Mutating an antibody Fv against a bacterial clan AA aspartic protease

Our target is a bacterial clan AA aspartic protease: MGLVYADIELINAEDVALARRYVIGEDEIKKINVSMLVDTGAYNLCINESIQEQLQLPFIEKRKAQLANGHIEEYDVVGPVKVKFKNRNTVCNALVLDGSNEPLLGAIPLEDMDVLVHPLRQELIVNPEHPYFAQMKLK

We start from this antibody Fv, numbered sequentially along each chain: VH: QVQLVQSGAEVKKPGASVKVSCKAFGYILIIFTTHWVRQAPGQGLEWVGWIKNRKGETNYAQKFQGRVTMTRDTSISTAYMELSRLRSDDTAVYYCARYEFAYLYFDIWGQGTMVTVSS VL: DIQMTQSPSSVSASVGDRVTIACRASESKSGFYNWYQQRPGKAPQLLIYAMIVLYSGVPSRFSGSGSGTDFTLTINSLQPEDFATYYCQQYYKGVTTFGGGTKLEIK

Here is the predicted structure of the unmutated complex.
Amino acid sequence: MGLVYADIELINAEDVALARRYVIGEDEIKKINVSMLVDTGAYNLCINESIQEQLQLPFIEKRKAQLANGHIEEYDVVGPVKVKFKNRNTVCNALVLDGSNEPLLGAIPLEDMDVLVHPLRQELIVNPEHPYFAQMKLK
Amino acid sequence: QVQLVQSGAEVKKPGASVKVSCKAFGYILIIFTTHWVRQAPGQGLEWVGWIKNRKGETNYAQKFQGRVTMTRDTSISTAYMELSRLRSDDTAVYYCARYEFAYLYFDIWGQGTMVTVSS
Amino acid sequence: DIQMTQSPSSVSASVGDRVTIACRASESKSGFYNWYQQRPGKAPQLLIYAMIVLYSGVPSRFSGSGSGTDFTLTINSLQPEDFATYYCQQYYKGVTTFGGGTKLEIK
Repeated sequence: MGLVYADIELINAEDVALARRYVIGEDEIKKINVSMLVDTGAYNLCINESIQEQLQLPFIEKRKAQLANGHIEEYDVVGPVKVKFKNRNTVCNALVLDGSNEPLLGAIPLEDMDVLVHPLRQELIVNPEHPYFAQMKLK
Repeated sequence: QVQLVQSGAEVKKPGASVKVSCKAFGYILIIFTTHWVRQAPGQGLEWVGWIKNRKGETNYAQKFQGRVTMTRDTSISTAYMELSRLRSDDTAVYYCARYEFAYLYFDIWGQGTMVTVSS
Repeated sequence: DIQMTQSPSSVSASVGDRVTIACRASESKSGFYNWYQQRPGKAPQLLIYAMIVLYSGVPSRFSGSGSGTDFTLTINSLQPEDFATYYCQQYYKGVTTFGGGTKLEIK
């Protein structure tokens, strides 16, 4: 079983709101296309400091998170960020990882976008049962 | 290290209820979906339902709709299945299983809980 | 209703034999079919997912194949520990469906 990466567009959602209200132009909305590691074992969307420098997402809080080695470290939580993959999108916050650690597409955005891993093609795909819109059962 | 540990065997009379617990070790419960699957003696596997542990969303097999309730307590990493108005044909081993929603498979199963319904 | 038809219901074979178990789904659009092994008195264990992909730690004598709604599990060079019941399964339209099972007995 190999690693799966997905091409994700990350968009500063605050900039989208400002552009809608004509505070900035649409060409001023900060966004980036990033190859992200699909990691169903991680909870959050995770970006690195380089990506955050480009997106300038608002700071929300510091949060303690337990690493795989058992150590607890603090990370900045930033957002909101709009996450786009093919015809799917969601809005969530992100943890900012140290340095140039590779960015992770964790369980929260994966579940909310209703996407699957195609293991033969080593790629993230839209859930073929819901080809046009993400679906979740509310109750 | 990763495992699901279920509550012990239960003997119930018809009409009673049973609540089976499933405690997760070595992973974060809210990242995954918990499915419940039962197996009557000498029979195949029968799906009961699932709970998405992050938000508490559930879906039950039509056969169990109205008699089953699935819940979780994330503070103790535990999922629950409660089955009411028990009948003798509810006698089965009840399994919980961790469902990997991106891969659509069950990779970790509990050891099973025998529920016996007899008068 | 989605149904998974599995055949045969039982098979007897010798160590070293090749055994093939078939499954047919009444409907599916995903092709995400799985195979599980259940040894007596134990919980099921994942063998194969996405029709053909071996799960981590599964011996290479197990393989999956198929197309559309028809798919198979093959065990090459059967070993004594392969005595078990095998189930096909899919998740589709919000529900999980299992095949009826195939009991493999070693002569």

Every structure and outcome here is a computed prediction, and none comes from an experiment.

The first design combines heavy E57I, E100N and L104V, and it is a far poorer predicted binder. In the starting antibody, heavy Glu57 hydrogen bonds to the backbone of target Lys137, heavy Glu100 hydrogen bonds to target Thr40, and heavy Leu104 rests against target Leu116. The mutant cannot be placed reliably, so we cannot tell which change matters. The start remains our working design.

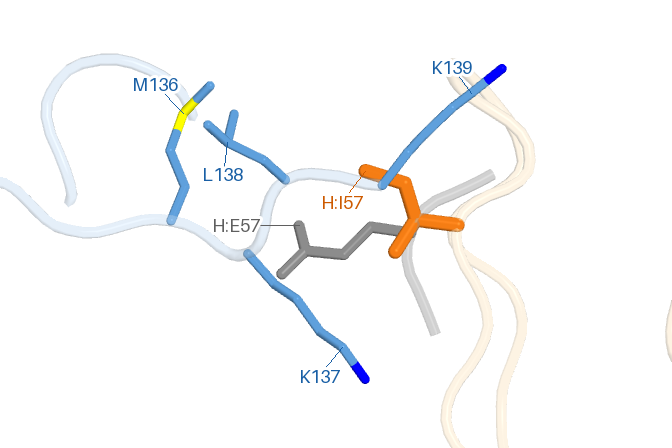
Heavy E57I beside target Met136 to Lys139, with the old side chain in gray, the new one in orange and the target in blue. In every panel, a dashed line is a polar contact in that particular model; some don't hold up in repeat predictions, and the text doesn't count them.

Next come heavy I28T and A102L with light Y92K, for a large predicted loss. Originally, heavy Ile28 has no steady contact, heavy Ala102 makes a main-chain hydrogen bond with target Val117, and light Tyr92 lies against target Glu129. The new arrangement is uncertain, and no single mutation can take the blame.

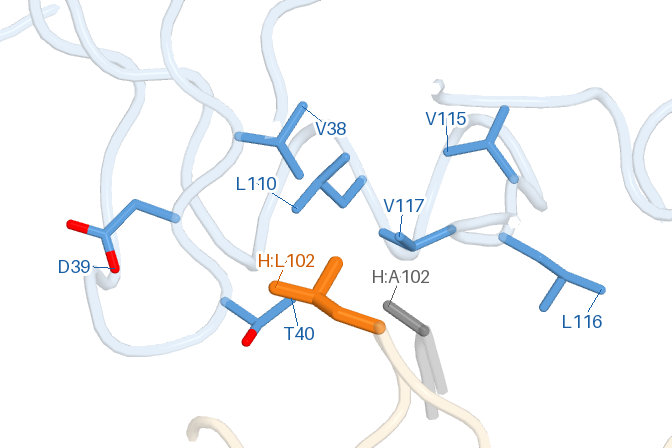
Heavy A102L, laid onto the working design's pose, among target Thr40, Leu110, Val115 and Val117.

Light K93N on its own is expected to reduce affinity sharply. The lysine bonds to target Glu129 through its backbone, which asparagine could also do, yet the mutant has no dependable pose. The contacts do not explain this result.

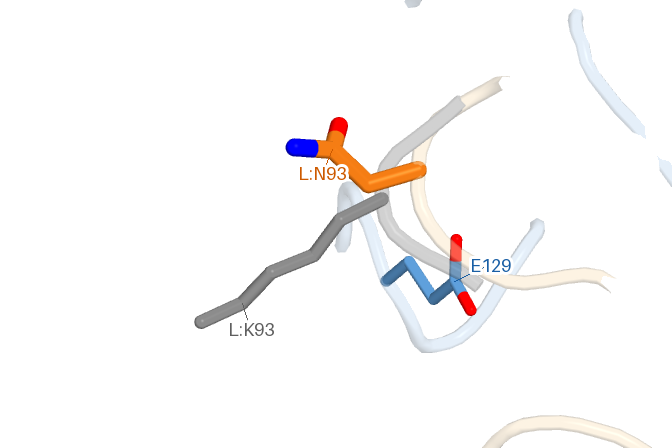
Light K93N next to target Glu129.

With light S30G, we get a much poorer predicted binder. The serine only grazes target Pro128, and the glycine's position is unresolved. Glycine might loosen the loop, but that is an inference.

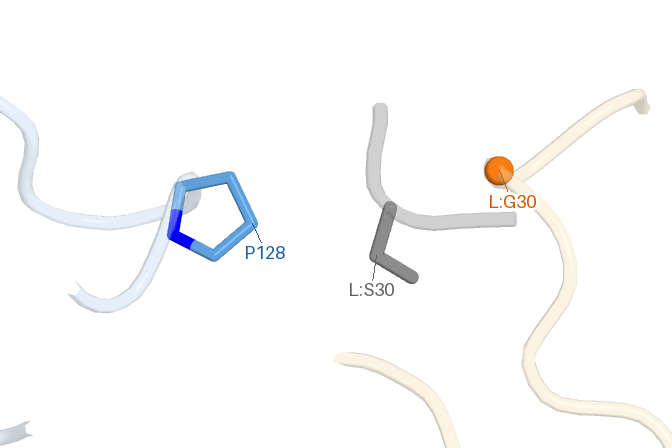
Light S30G near target Pro128.

Pairing heavy Y103F with L104K brings a large predicted loss. In the working design, heavy Tyr103 sits against target Met1 and Val117, and heavy Leu104 against target Leu116. A charge beside that leucine is plausibly unwelcome, but the tyrosine's hydroxyl goes too, and we have no trustworthy structure to consult.

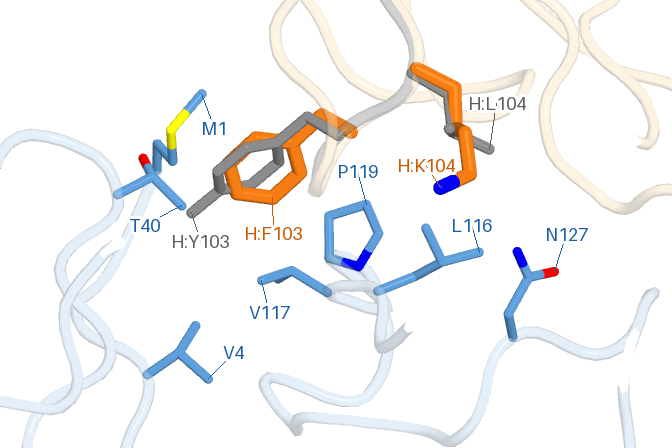
Heavy Y103F and L104K, overlaid on the working design's pose, with target Met1, Leu116 and Val117.

Heavy I31L with K52N is expected to reduce affinity greatly. Heavy Ile31 nestles against target Gly41, Ala42, Tyr43 and Ala107, while heavy Lys52 just reaches target Glu111. The isoleucine's shape may matter, although this pair, which yields no clear binding mode, cannot establish that.

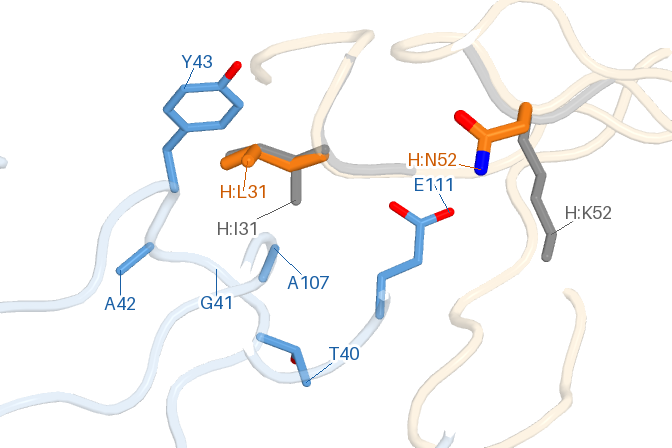
Heavy I31L and K52N, laid onto the working design's pose, near target Thr40 to Tyr43, Ala107 and Glu111.

Now take heavy A102T with light I52L and Y91F: a far poorer predicted binder. Before mutation, heavy Ala102 bonds to the backbone of target Val117, light Ile52 meets target Leu120, and light Tyr91 brushes target Glu129. The changes look modest, but the complex becomes uncertain, for no evident reason.

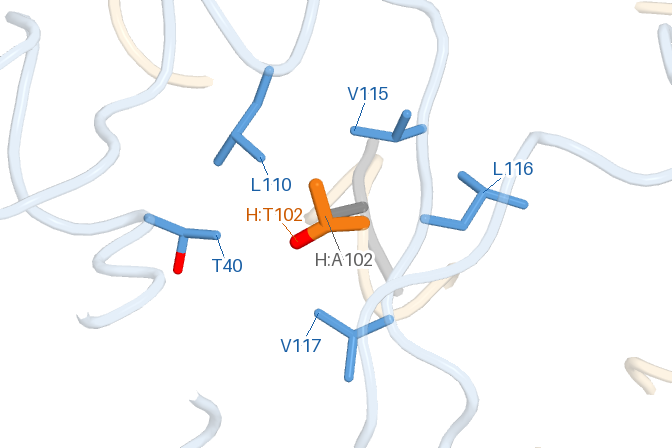
Heavy A102T among target Thr40, Leu110 and Val115 to Val117.

Heavy T58I and Y105T together give a steep predicted loss. The original residues scarcely reach target Lys139 and Met1, respectively, and their replacements cannot be located with confidence. Such faint contacts do not account for the outcome.

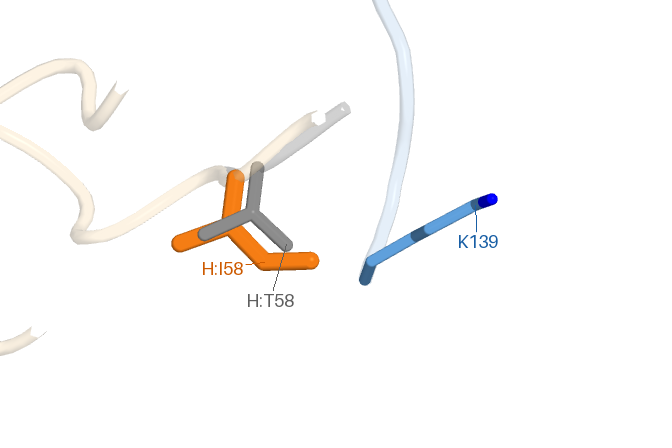
Heavy T58I beside target Lys139.

The design with heavy E57W, heavy Y103K and light Y91N is expected to reduce affinity severely. It replaces the glutamate at target Lys137, the ring against target Met1 and Val117, and a marginal neighbor of target Glu129. Losing the ring's packing may contribute, though no reliable pose confirms it.

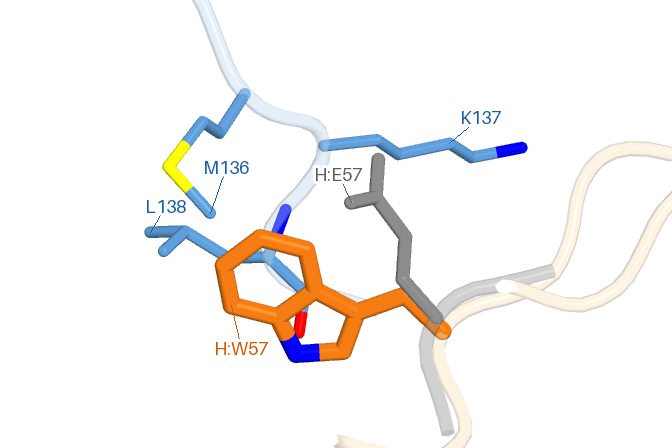
Heavy E57W, superimposed on the working design's pose, with target Met136, Lys137 and Leu138.

Heavy I30P, F32L and L104F make a much poorer predicted binder. Heavy Ile30 normally leans on target Tyr43, heavy Phe32 skims target Thr40, and heavy Leu104 covers target Leu116. Proline could distort its loop, or phenylalanine could crowd its site, but the modelled complex is too uncertain to say.

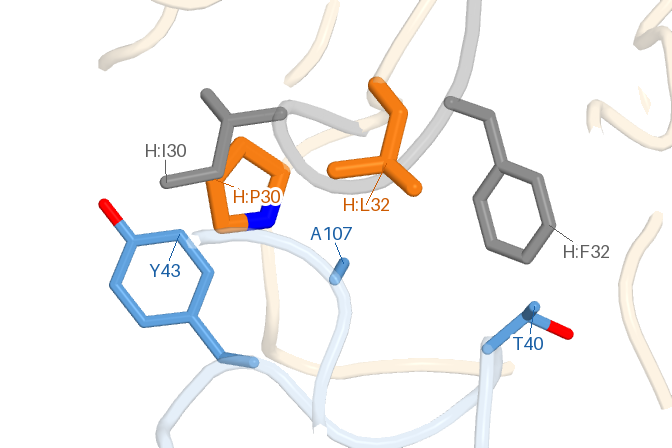
Heavy F32L and I30P, laid onto the working design's pose, near target Thr40, Tyr43 and Ala107.

Combining light I52T, Y92K and K93S produces a large predicted loss. Threonine offers target Leu120 less nonpolar surface than isoleucine does, and the other two positions both contact target Glu129. Either site could be responsible, as the new contacts are unknown. Our working design is still the starting antibody.

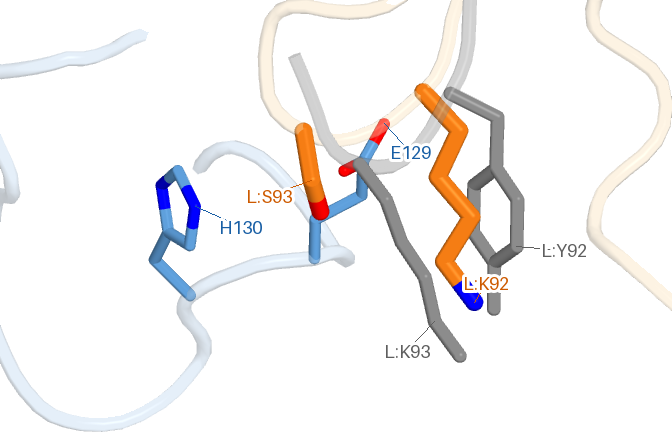
Light K93S and Y92K, overlaid on the working design's pose, beside target Glu129 and His130.

Heavy F101M with A102L is expected to enhance affinity. Heavy Leu102 keeps alanine's backbone hydrogen bond to target Val117 and adds packing against target Thr40, Leu110, Val115, Leu116 and Val117. Heavy Met101 retains target Glu111 but gives up phenylalanine's contacts with target Ala107 and Leu110, and light Val53 loses target Pro119.

The likely reading is that leucine fills a largely hydrophobic hollow that alanine leaves open. Still, the same leucine appears in our second design, a large predicted loss, so its companions matter and the credit belongs to the pair. Both mutations enter the working design.

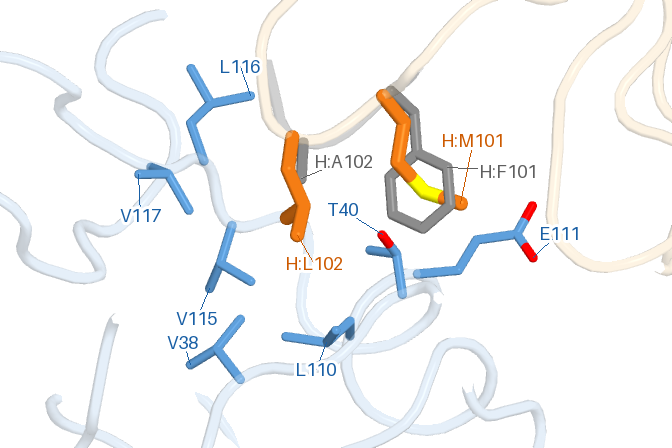
Heavy A102L and F101M among target Thr40, Leu110, Glu111 and Val115 to Val117.

Onto that we add heavy E100H with light S30N and F32Y, and the result is a better predicted binder. Light Phe32, at this stage, lies against target Pro119. Tyrosine keeps that contact, reaches target Leu116 and hydrogen bonds to the backbone of target Val117, presumably through its hydroxyl. Heavy His100 preserves glutamate's hydrogen bond and packing at target Thr40, while light Asn30 lightly touches target Pro128 and Glu129, where serine by now has no steady contact.

Nearby, heavy Met101 picks up target Ala107 and Leu110, and heavy Leu102 lets go of target Leu116. The tyrosine's bond is an attractive explanation, but it is not tested alone. We carry all three forward.

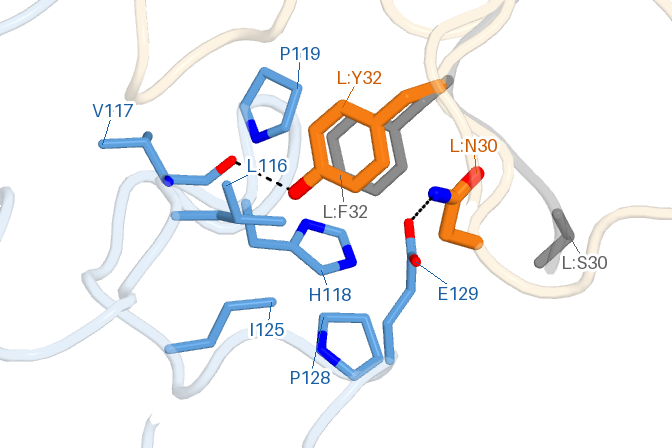
Light F32Y and S30N with target Leu116, Val117, Pro119, Pro128 and Glu129.

Light K93N, made in this working design, leaves predicted affinity about the same. Asparagine makes the same backbone hydrogen bond to target Glu129 as lysine. Its earlier predicted loss therefore seems to depend on the background, perhaps because the starting interface is more easily upset. We keep the lysine.

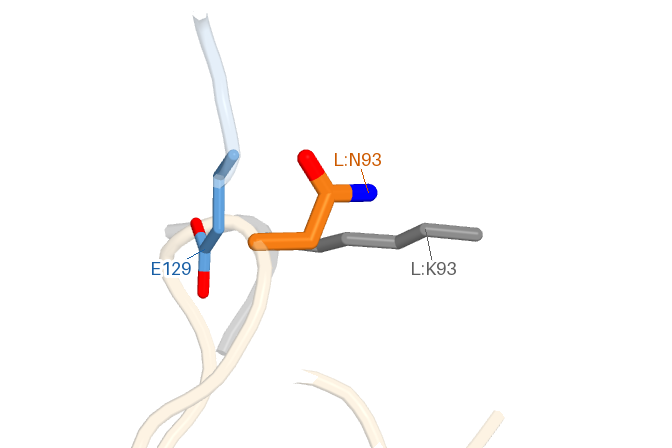
Light K93N beside target Glu129.

Heavy T33Y alone delivers a predicted gain. Threonine has no consistent contact, whereas tyrosine both lies against target Glu111 and hydrogen bonds to it. The longer side chain apparently spans a gap, and its hydroxyl is a suitable donor for a carboxylate. Here we can credit one mutation, and it joins the working design.

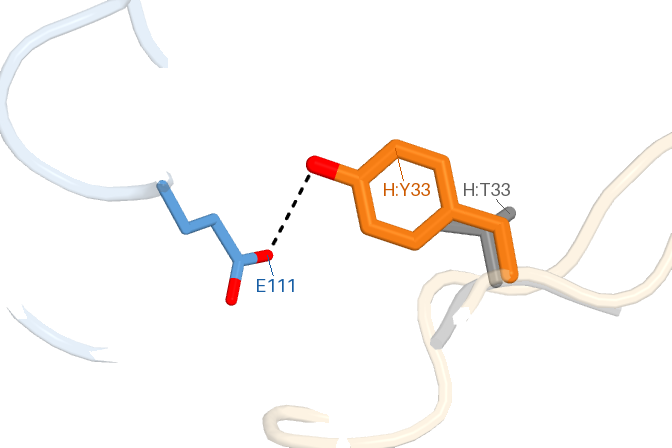
Heavy T33Y next to target Glu111.

Heavy R54Q with Y105I is a far poorer predicted binder. Heavy Arg54 forms salt bridges with target Glu111 and Asp112 and rests on target Tyr43 and Ile108, while glutamine merely grazes target Tyr43 and Glu111. Heavy position 105 hardly touches target Met1 with either residue.

Elsewhere, heavy Lys55 loses its salt bridge to target Asp112, heavy Tyr33 its packing on target Glu111, and heavy Met101 its contact with target Ala107. A new bridge from heavy Lys52 to target Glu111 does not compensate. Removing the arginine is the probable cause, though it is not isolated, and we keep neither mutation.

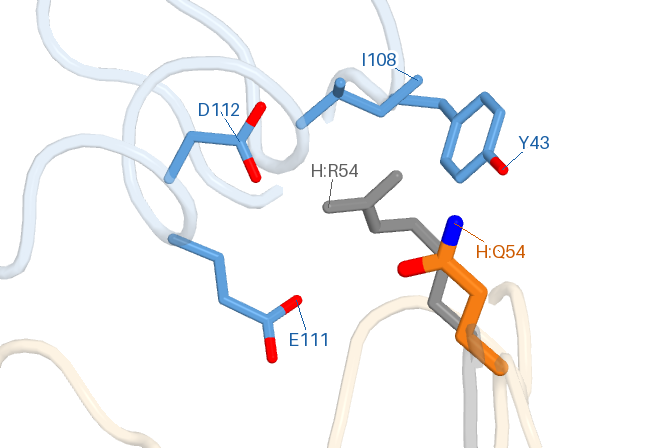
Heavy R54Q with target Tyr43, Ile108, Glu111 and Asp112.

The best design overall thus carries heavy T33Y, E100H, F101M and A102L with light S30N and F32Y. It is a far better predicted binder than the start, and its interface is modelled with confidence.

Here is its sequence: VH: QVQLVQSGAEVKKPGASVKVSCKAFGYILIIFYTHWVRQAPGQGLEWVGWIKNRKGETNYAQKFQGRVTMTRDTSISTAYMELSRLRSDDTAVYYCARYHMLYLYFDIWGQGTMVTVSS VL: DIQMTQSPSSVSASVGDRVTIACRASESKNGYYNWYQQRPGKAPQLLIYAMIVLYSGVPSRFSGSGSGTDFTLTINSLQPEDFATYYCQQYYKGVTTFGGGTKLEIK

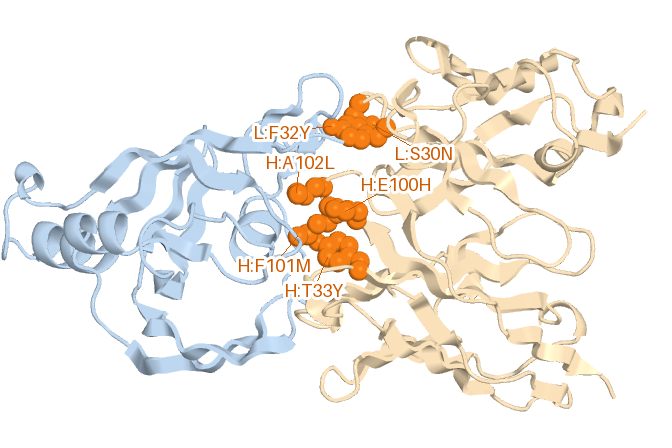
The whole final complex, with the target in pale blue, the binder in pale orange and side chains that differ from the start as orange spheres.

So what does this target want? At its acidic Glu111 and Asp112, the predictions favor positive charge and hydrogen bond donors: heavy Arg54, Lys55 and Tyr33. Across target Ala107, Leu110, Val115 and Val117, they favor the nonpolar pair of heavy Met101 and Leu102. The backbone of target Val117 takes hydrogen bonds from the main chain of heavy Leu102 and from light Tyr32, and target Thr40 takes one from a polar residue such as heavy His100.

Around this center, the favored design keeps hydrophobic and aromatic side chains: heavy Ile30 and Ile31 at target Tyr43, heavy Tyr103 at target Met1, heavy Leu104 at target Leu116, light Tyr49 and Ile52 at target Pro119 and Leu120, and light Tyr92 at target Glu129.

The predictions argue against removing the charge at heavy 54 or putting lysine at heavy 103, heavy 104 or light 92, although each warning rests on combined mutations. They also disfavor glycine at light 30 in the starting antibody, so even a residue with little contact is not necessarily free to change.